# Side-chain swaps in an antibody Fv against a PTS EIIA domain

The starting design was an antibody Fv modelled with both its heavy chain (HC) and light chain (LC) against a PTS EIIA type-1 domain-containing protein from Idiomarina. All structures here were predicted, and every verdict on binding was computed from their interfaces rather than measured.

Target sequence: MPAFSLLAPCSGRLVDSSHHPSPLIRAHWLGRTTCIDVSSNQLLAPTAAKVDYVSPAGNFIHLLSSQHGRIMLFLGAYEQSTKIPAIQRHISSGNEVERGAPLLSLNQTLLRQQTNLYNLMAVILQPNIEFDTLTLRNSGAVTALESELVIQKDVS

Starting design: VH: QVQLQQSGPRLVRPSQTLSLTCAISGDSIGTDGTEDSWIRQSPSRGLEWLGRTFFVFIWLNKYAVSVESRITVNPDTSRNQFTLQLNSVTPEDTALYYCARSHFGYGDEEFKAYWGQGTLVTVSS VL: QSALTQPASVSGSPGQSITISCTGTSSEIENLEYVHWYQQHPDKAPKVLLYETSKRPSGVSSRFSGSKSGNTASLTISGLQAEDQADYHCQSLTRYGRLVFGGGTKLTVL

Folding the sequences together gives this model.
Amino acid sequence: MPAFSLLAPCSGRLVDSSHHPSPLIRAHWLGRTTCIDVSSNQLLAPTAAKVDYVSPAGNFIHLLSSQHGRIMLFLGAYEQSTKIPAIQRHISSGNEVERGAPLLSLNQTLLRQQTNLYNLMAVILQPNIEFDTLTLRNSGAVTALESELVIQKDVS
Amino acid sequence: QVQLQQSGPRLVRPSQTLSLTCAISGDSIGTDGTEDSWIRQSPSRGLEWLGRTFFVFIWLNKYAVSVESRITVNPDTSRNQFTLQLNSVTPEDTALYYCARSHFGYGDEEFKAYWGQGTLVTVSS
Amino acid sequence: QSALTQPASVSGSPGQSITISCTGTSSEIENLEYVHWYQQHPDKAPKVLLYETSKRPSGVSSRFSGSKSGNTASLTISGLQAEDQADYHCQSLTRYGRLVFGGGTKLTVL
Repeated sequence: MPAFSLLAPCSGRLVDSSHHPSPLIRAHWLGRTTCIDVSSNQLLAPTAAKVDYVSPAGNFIHLLSSQHGRIMLFLGAYEQSTKIPAIQRHISSGNEVERGAPLLSLNQTLLRQQTNLYNLMAVILQPNIEFDTLTLRNSGAVTALESELVIQKDVS
Repeated sequence: QVQLQQSGPRLVRPSQTLSLTCAISGDSIGTDGTEDSWIRQSPSRGLEWLGRTFFVFIWLNKYAVSVESRITVNPDTSRNQFTLQLNSVTPEDTALYYCARSHFGYGDEEFKAYWGQGTLVTVSS
Repeated sequence: QSALTQPASVSGSPGQSITISCTGTSSEIENLEYVHWYQQHPDKAPKVLLYETSKRPSGVSSRFSGSKSGNTASLTISGLQAEDQADYHCQSLTRYGRLVFGGGTKLTVL
């Protein structure tokens, strides 16, 4: 199986998805999921991709990458708000982005004050290749565009 | 109290399209934390999940690999229902078809599932 | 051919405990943490018995319990009763976000 490299889109600490307050995230309705307790002020494209969908407030983003498949970035839990003061959206549906392109600017002080915005960024993957020997990390610190999210399964 | 009522034909000829409808009462389609599915059951294959739809900003669908090229699940918010369309049926599509709704709770709310009454569909010439 | 394997049948006597296994046998099964169990009596739709491996809905007897070890989930029925005679189905998630049922287990109470 070819190596599958997916870099963290933001800095923070990985948190297992099983404890997420949203049933959407806990039940893996959208795909393979890991969560980042975000500490950085930007969300960056982890790879070159087409923006297939972005919610009005920017808190739910679908990226389509020819090399990875579908990558979804979901900040917090489901919310239908059209504007969230803590989030500045830099992309629209249909845009093409390169690795490292700004997707969102985040204000951490305001995020922590919002009732429906949580520090958690769900990173959701629907891979376009076999993922048998691979898994998403669920613990440890990550640095945007430096830390790998996909590792080999423990064969011990 | 949530109820699912199925309707649709019981006999379909090979190569035609099987269309079934599931009407929801007691709750709205697209309610946060819910998904709506089609499942079929036959003696040879047991329970077989076919596909689902749910709403998170947009309608999102997922289908079983075995039928992916032939299936569509369509939500209809104006009639509060969802449909199954299965194209190019063969006798192997003969089964008892169920619609189902799953409600995943937030926090400590419990999971709930609701099933329609079932429709036995025979595909025969 | 299901990605989840269950024994075809299990039997027990009233008062005994029995266990039904559900094993991920395909490379498509990534994680069994969110296994649901359904009970199905003849001519009835399935109903939820356990969700998320071990959680019990309101109205389900504490005689039903669930656990997971490795790539195998288990449903245990203690204090077996005649009305427990039914088909039992496990359900889980594949690595591509698709749901799958096991082949089902027919429980006979002798």

Numbering runs sequentially along each chain, not by an antibody scheme. In CDR-H2, HC Val56 and Phe57 lay against an aromatic patch that included target Phe60, Phe74 and Tyr78. HC Glu35, Arg52, Phe54 and Phe104 gathered around Trp29 in a target loop. LC Glu30 formed a salt bridge with target Arg32, and LC Arg95 paired with target Glu130 and Asp132. Each design was compared with the best so far, called the reference.

## LC S27R

LC Ser27, in CDR-L1, hydrogen-bonded to target Asp132. Swapping it for arginine made no appreciable difference to predicted complex formation, and the start remained the reference.

Arginine touched target Asp132 without the hydrogen bond, and LC Arg95 lost its salt bridge to target Glu130. Placing a positive charge beside an acid did not produce a new ion pair.

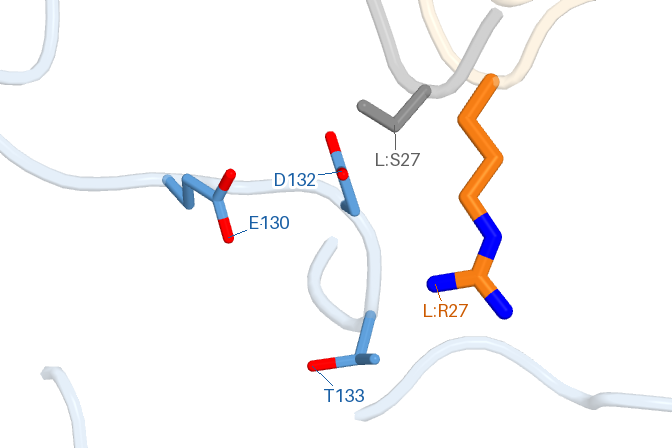
LC S27R near target Glu130, Asp132 and Thr133, with the old side chain gray, the new one orange and target residues blue. Dashes in these pictures mark polar contacts in a single prediction; a bond that most other predictions lack is treated as absent in the text.

## HC Y106D

HC Tyr106, in CDR-H3, rested on target Ser22 and Pro23. With aspartate there, the design matched the reference as a predicted binder and was not carried forward.

Aspartate only grazed target Pro21, Pro23 and Arg26, while HC Glu35 gained a hydrogen bond to target Trp29. Either the ring contributed little in this pose, or changes elsewhere offset its loss.

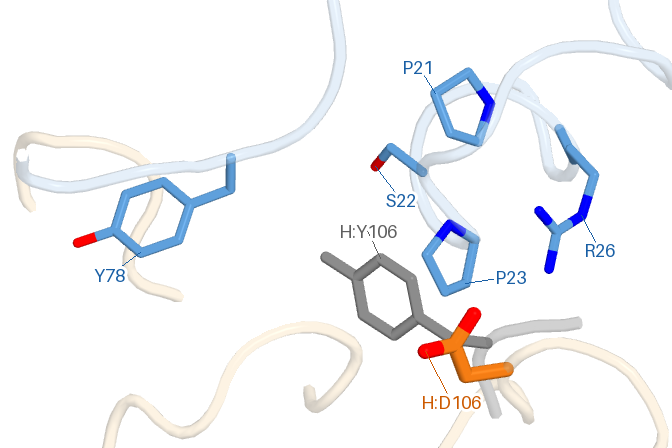
HC Y106D with target Pro21, Ser22, Pro23 and Arg26.

## HC F54I

HC Phe54, in CDR-H2, contacted target Leu24, Trp29 and Leu30. As for the swap to isoleucine, the Fv ended up with better predicted binding, and this design became the reference.

Isoleucine kept contact with target Leu24 and Trp29, and HC Glu35 gained a hydrogen bond to that tryptophan. A smaller, branched hydrophobe may have fitted better beside the bulky indole. The gain came despite LC Tyr34 losing contact with target Arg26 and LC Arg95 losing its bridge to target Glu130.

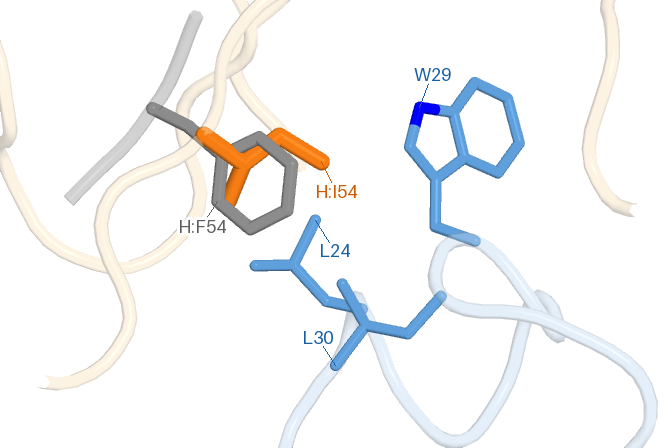
HC F54I with target Leu24, Trp29 and Leu30.

## LC G97Q

LC Gly97, in CDR-L3, made only glancing contact with target Trp29. With glutamine in place, predicted binding rose, and the swap joined HC F54I in the reference.

Glutamine lay along target Leu30 and Gly31, probably filling space that glycine had left empty. HC Val56 also reached target Leu30, and LC Tyr34 regained target Arg26. In CDR-H3, HC Tyr106 traded target Pro23 for Ala77, and HC Gly105 lost its backbone hydrogen bond to target Arg26.

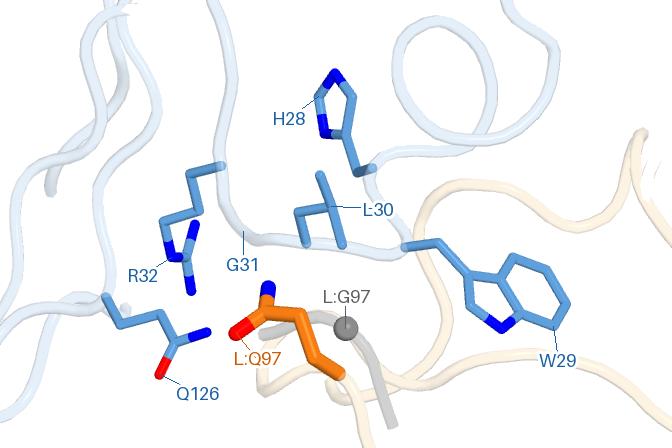
LC G97Q beside the target stretch from His28 to Arg32.

## HC R52M

HC Arg52, in CDR-H2, hydrogen-bonded to the backbone of target Trp29. The predicted consequence of methionine for complex formation was a loss, so arginine stayed.

Methionine touched target Trp29, but its side chain cannot donate a hydrogen bond. HC Val56 also lost target Leu30 and Phe74, and HC Ile58 lost target Phe60. The arginine's bond may have helped seat the whole loop.

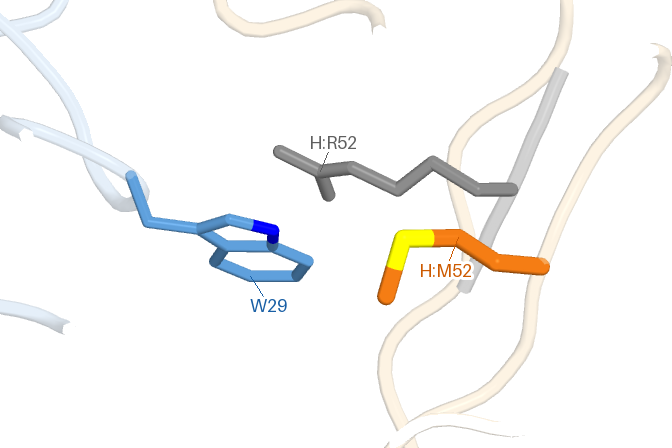
HC R52M next to target Trp29.

## HC G105H

HC Gly105, in CDR-H3, now just brushed target Pro23. When histidine went in, the design was predicted to equal the reference, which stayed unchanged.

Histidine made no more of that contact, suggesting room for a side chain but little for it to grip. Elsewhere, HC Ile54 settled against target Leu24, a contact that came and went between models, and LC Glu52 lost a salt bridge to target Arg26.

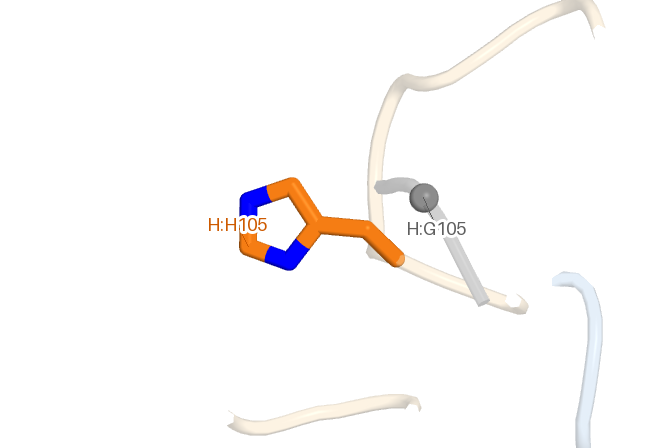
HC G105H, with no target residue near enough to be drawn.

## HC F55W

HC Phe55, in CDR-H2, scarcely reached target Tyr78. Given tryptophan instead, the Fv was expected to bind about as well as before, and the swap was set aside.

The larger ring only skimmed target Gln80. This position seemed too peripheral for extra aromatic surface to matter.

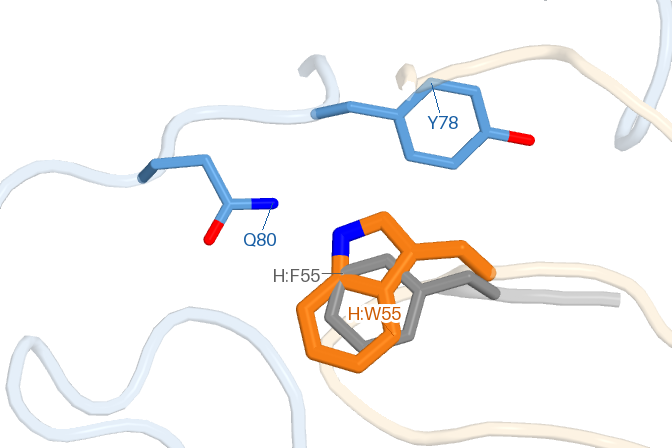
HC F55W with target Tyr78 and Gln80.

## HC I58M

HC Ile58, in CDR-H2, sat against the target strand residues Tyr53, Phe60 and His62. With methionine in place, computed binding stayed level, and the reference kept isoleucine.

Methionine covered the same residues. This surface apparently accepted a flexible hydrophobe as readily as a branched one.

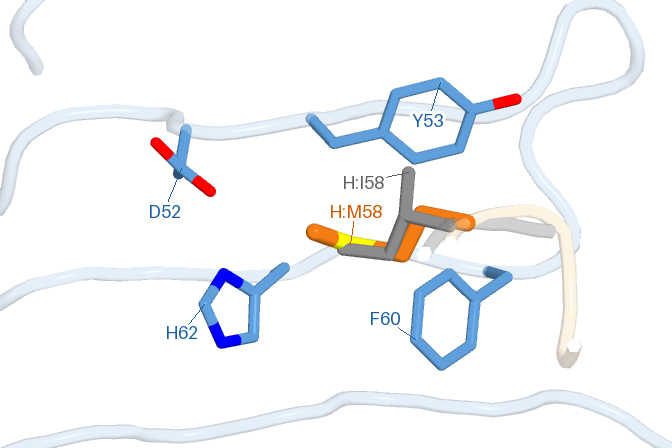
HC I58M with target Tyr53, Phe60 and His62.

## HC I58H

The same HC Ile58, against target Tyr53, Phe60 and His62, was next swapped for histidine. The consequence for modelled complex formation was negligible, and the reference stood.

Histidine kept target Tyr53 and Phe60 and hydrogen-bonded to His62, while the HC Phe57 backbone bonded to target Tyr53. However, HC Arg52 lost its bond to target Trp29, HC Ile54 lost contact with that residue, and HC Val56 lost target Phe74. These gains and losses plausibly cancelled.

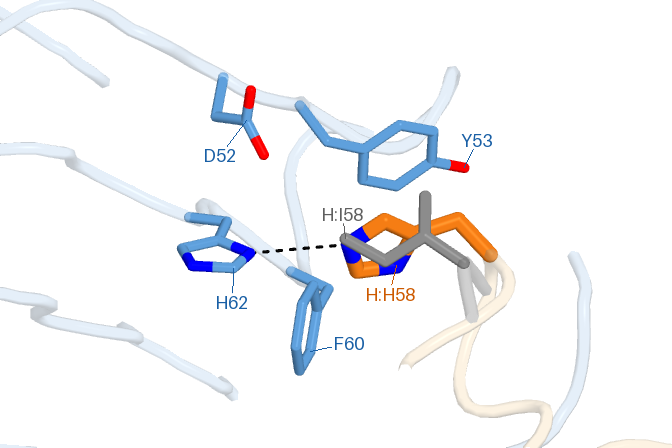
HC I58H with target Asp52, Tyr53, Phe60 and His62.

## LC Y34V

LC Tyr34, in CDR-L1, leaned on Arg26 and Ala27 in a target helix. With valine substituted, the reference was matched as a predicted binder and remained in use.

Valine kept target Ala27 and exchanged Arg26 for Trp29. One contact may have replaced the other, leaving no evident need for a ring.

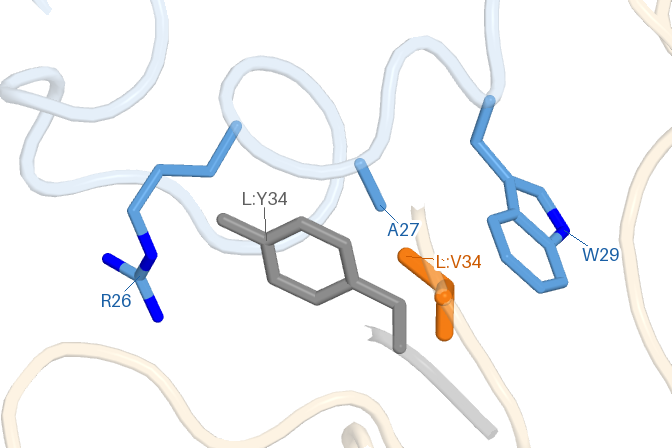
LC Y34V with target Arg26, Ala27 and Trp29.

## HC G107M

HC Gly107, in CDR-H3, was in faint contact with target Pro21. As for methionine here, the Fv was predicted to bind much as before, so glycine was retained.

Methionine reached target Leu117, but HC Phe57 lost target Tyr78, and framework residue HC Lys62 lost a hydrogen bond to target Gln126. The new hydrophobic contact may only have repaid those losses.

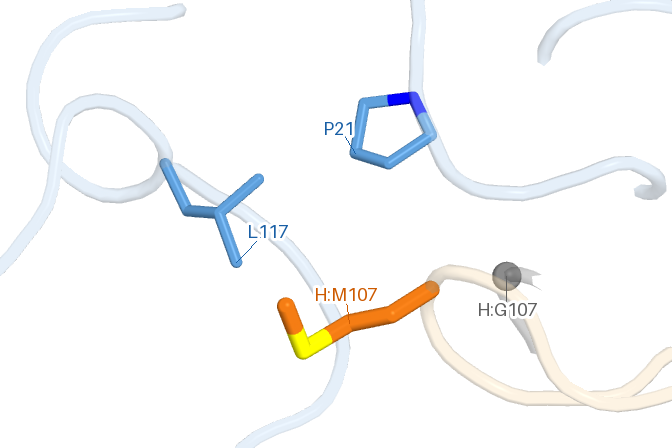
HC G107M with target Pro21 and Leu117.

## HC D32N

HC Asp32, in CDR-H1, lay against Tyr78 in a target loop. With asparagine in place, predicted binding rose, and the swap was added to the reference.

Asparagine kept that contact, hydrogen-bonded to the backbone of target Tyr78 and reached Gln80. HC Phe57 also gained target Gln80, and LC His36 met target Trp29. Asparagine is about the size of aspartate, but it is neutral and can donate a hydrogen bond, which probably suited this stretch of backbone.

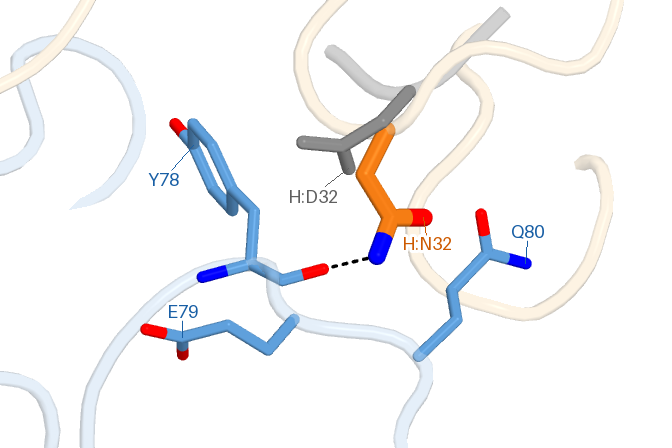
HC D32N with target Tyr78, Glu79 and Gln80.

## HC F57A

HC Phe57, in CDR-H2, nestled among target Tyr53, Ser55, Phe60, Phe74, Tyr78, Glu79 and Gln80. Cutting it back to alanine meant a loss in predicted complex formation, and the reference kept phenylalanine.

Alanine retained only target Tyr53 and Phe60. HC Asn32 lost target Gln80, HC Val56 lost target Phe60, and HC Tyr106 lost target Ser22. Removing the ring likely left the aromatic patch underfilled and loosened the surrounding contacts.

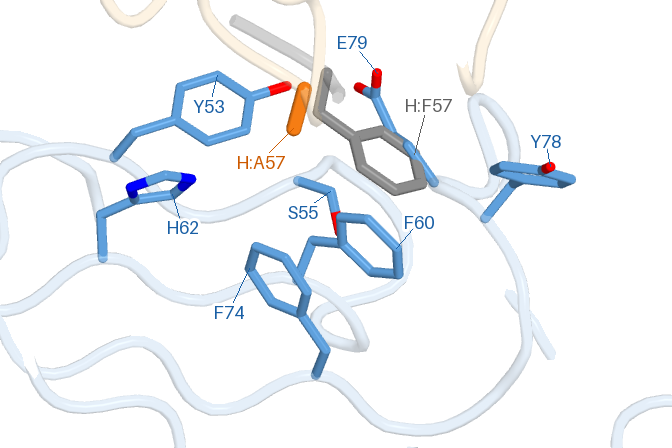
HC F57A among target Tyr53, Ser55, Phe60, Phe74, Tyr78 and Glu79.

## LC Y34W

LC Tyr34, still against target Arg26 and Ala27, was swapped for tryptophan. This design was computed to match the reference as a binder and was not adopted.

Tryptophan touched target Ala27 and Trp29 and hydrogen-bonded to the Ala27 backbone. HC Glu35 gained packing against target Trp29, but LC His36 lost its own, and LC Leu93 lost target His28. Like valine, tryptophan seemed to redistribute contacts without net benefit.

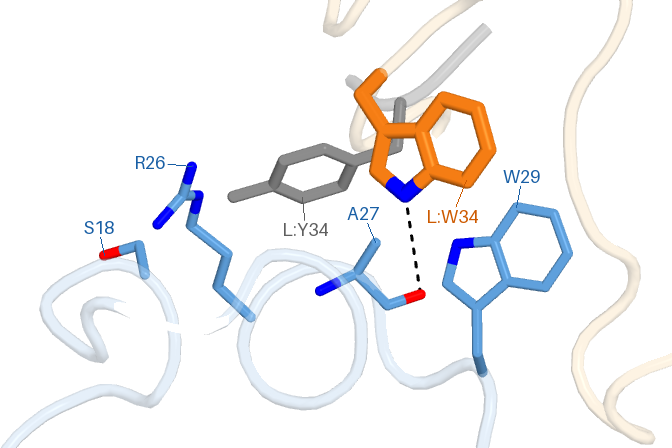
LC Y34W with target Ser18, Arg26, Ala27 and Trp29.

## The final design and the target's preferences

The best design carried HC F54I, HC D32N and LC G97Q. It ranked far above the start in predicted binding, and its interface was modelled with confidence.

Final design: VH: QVQLQQSGPRLVRPSQTLSLTCAISGDSIGTNGTEDSWIRQSPSRGLEWLGRTIFVFIWLNKYAVSVESRITVNPDTSRNQFTLQLNSVTPEDTALYYCARSHFGYGDEEFKAYWGQGTLVTVSS VL: QSALTQPASVSGSPGQSITISCTGTSSEIENLEYVHWYQQHPDKAPKVLLYETSKRPSGVSSRFSGSKSGNTASLTISGLQAEDQADYHCQSLTRYQRLVFGGGTKLTVL

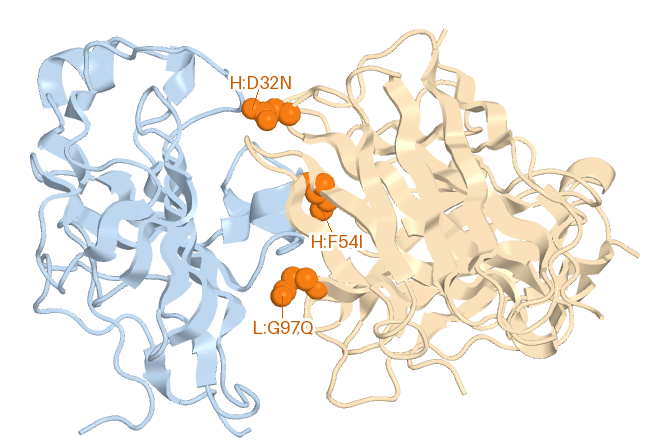
The whole final complex, with the target pale blue, the binder pale orange and the side chains that differ from the start as orange spheres.

The predictions favor a binder that holds both the target's aromatic patch and its Trp29 loop. At the patch, they favor a large aromatic side chain at HC 57, flanked in these models by HC Val56 and Ile58, and a neutral hydrogen-bond donor at HC 32 facing the backbone of target Tyr78. At the loop, they favor arginine at HC 52 to bond with the backbone, a compact branched hydrophobe at HC 54, and a side chain such as glutamine at LC 97 to reach target Leu30 and Gly31.

The swaps tried at HC 55, 58, 105, 106 and 107 and at LC 27 and 34 left predicted binding about level, even when they added a hydrogen bond, so a new contact is best weighed against those lost around it. The predictions argue against trimming HC 57 to a small side chain, replacing the donor at HC 52 with a hydrophobe, or returning to aspartate at HC 32, phenylalanine at HC 54 or glycine at LC 97.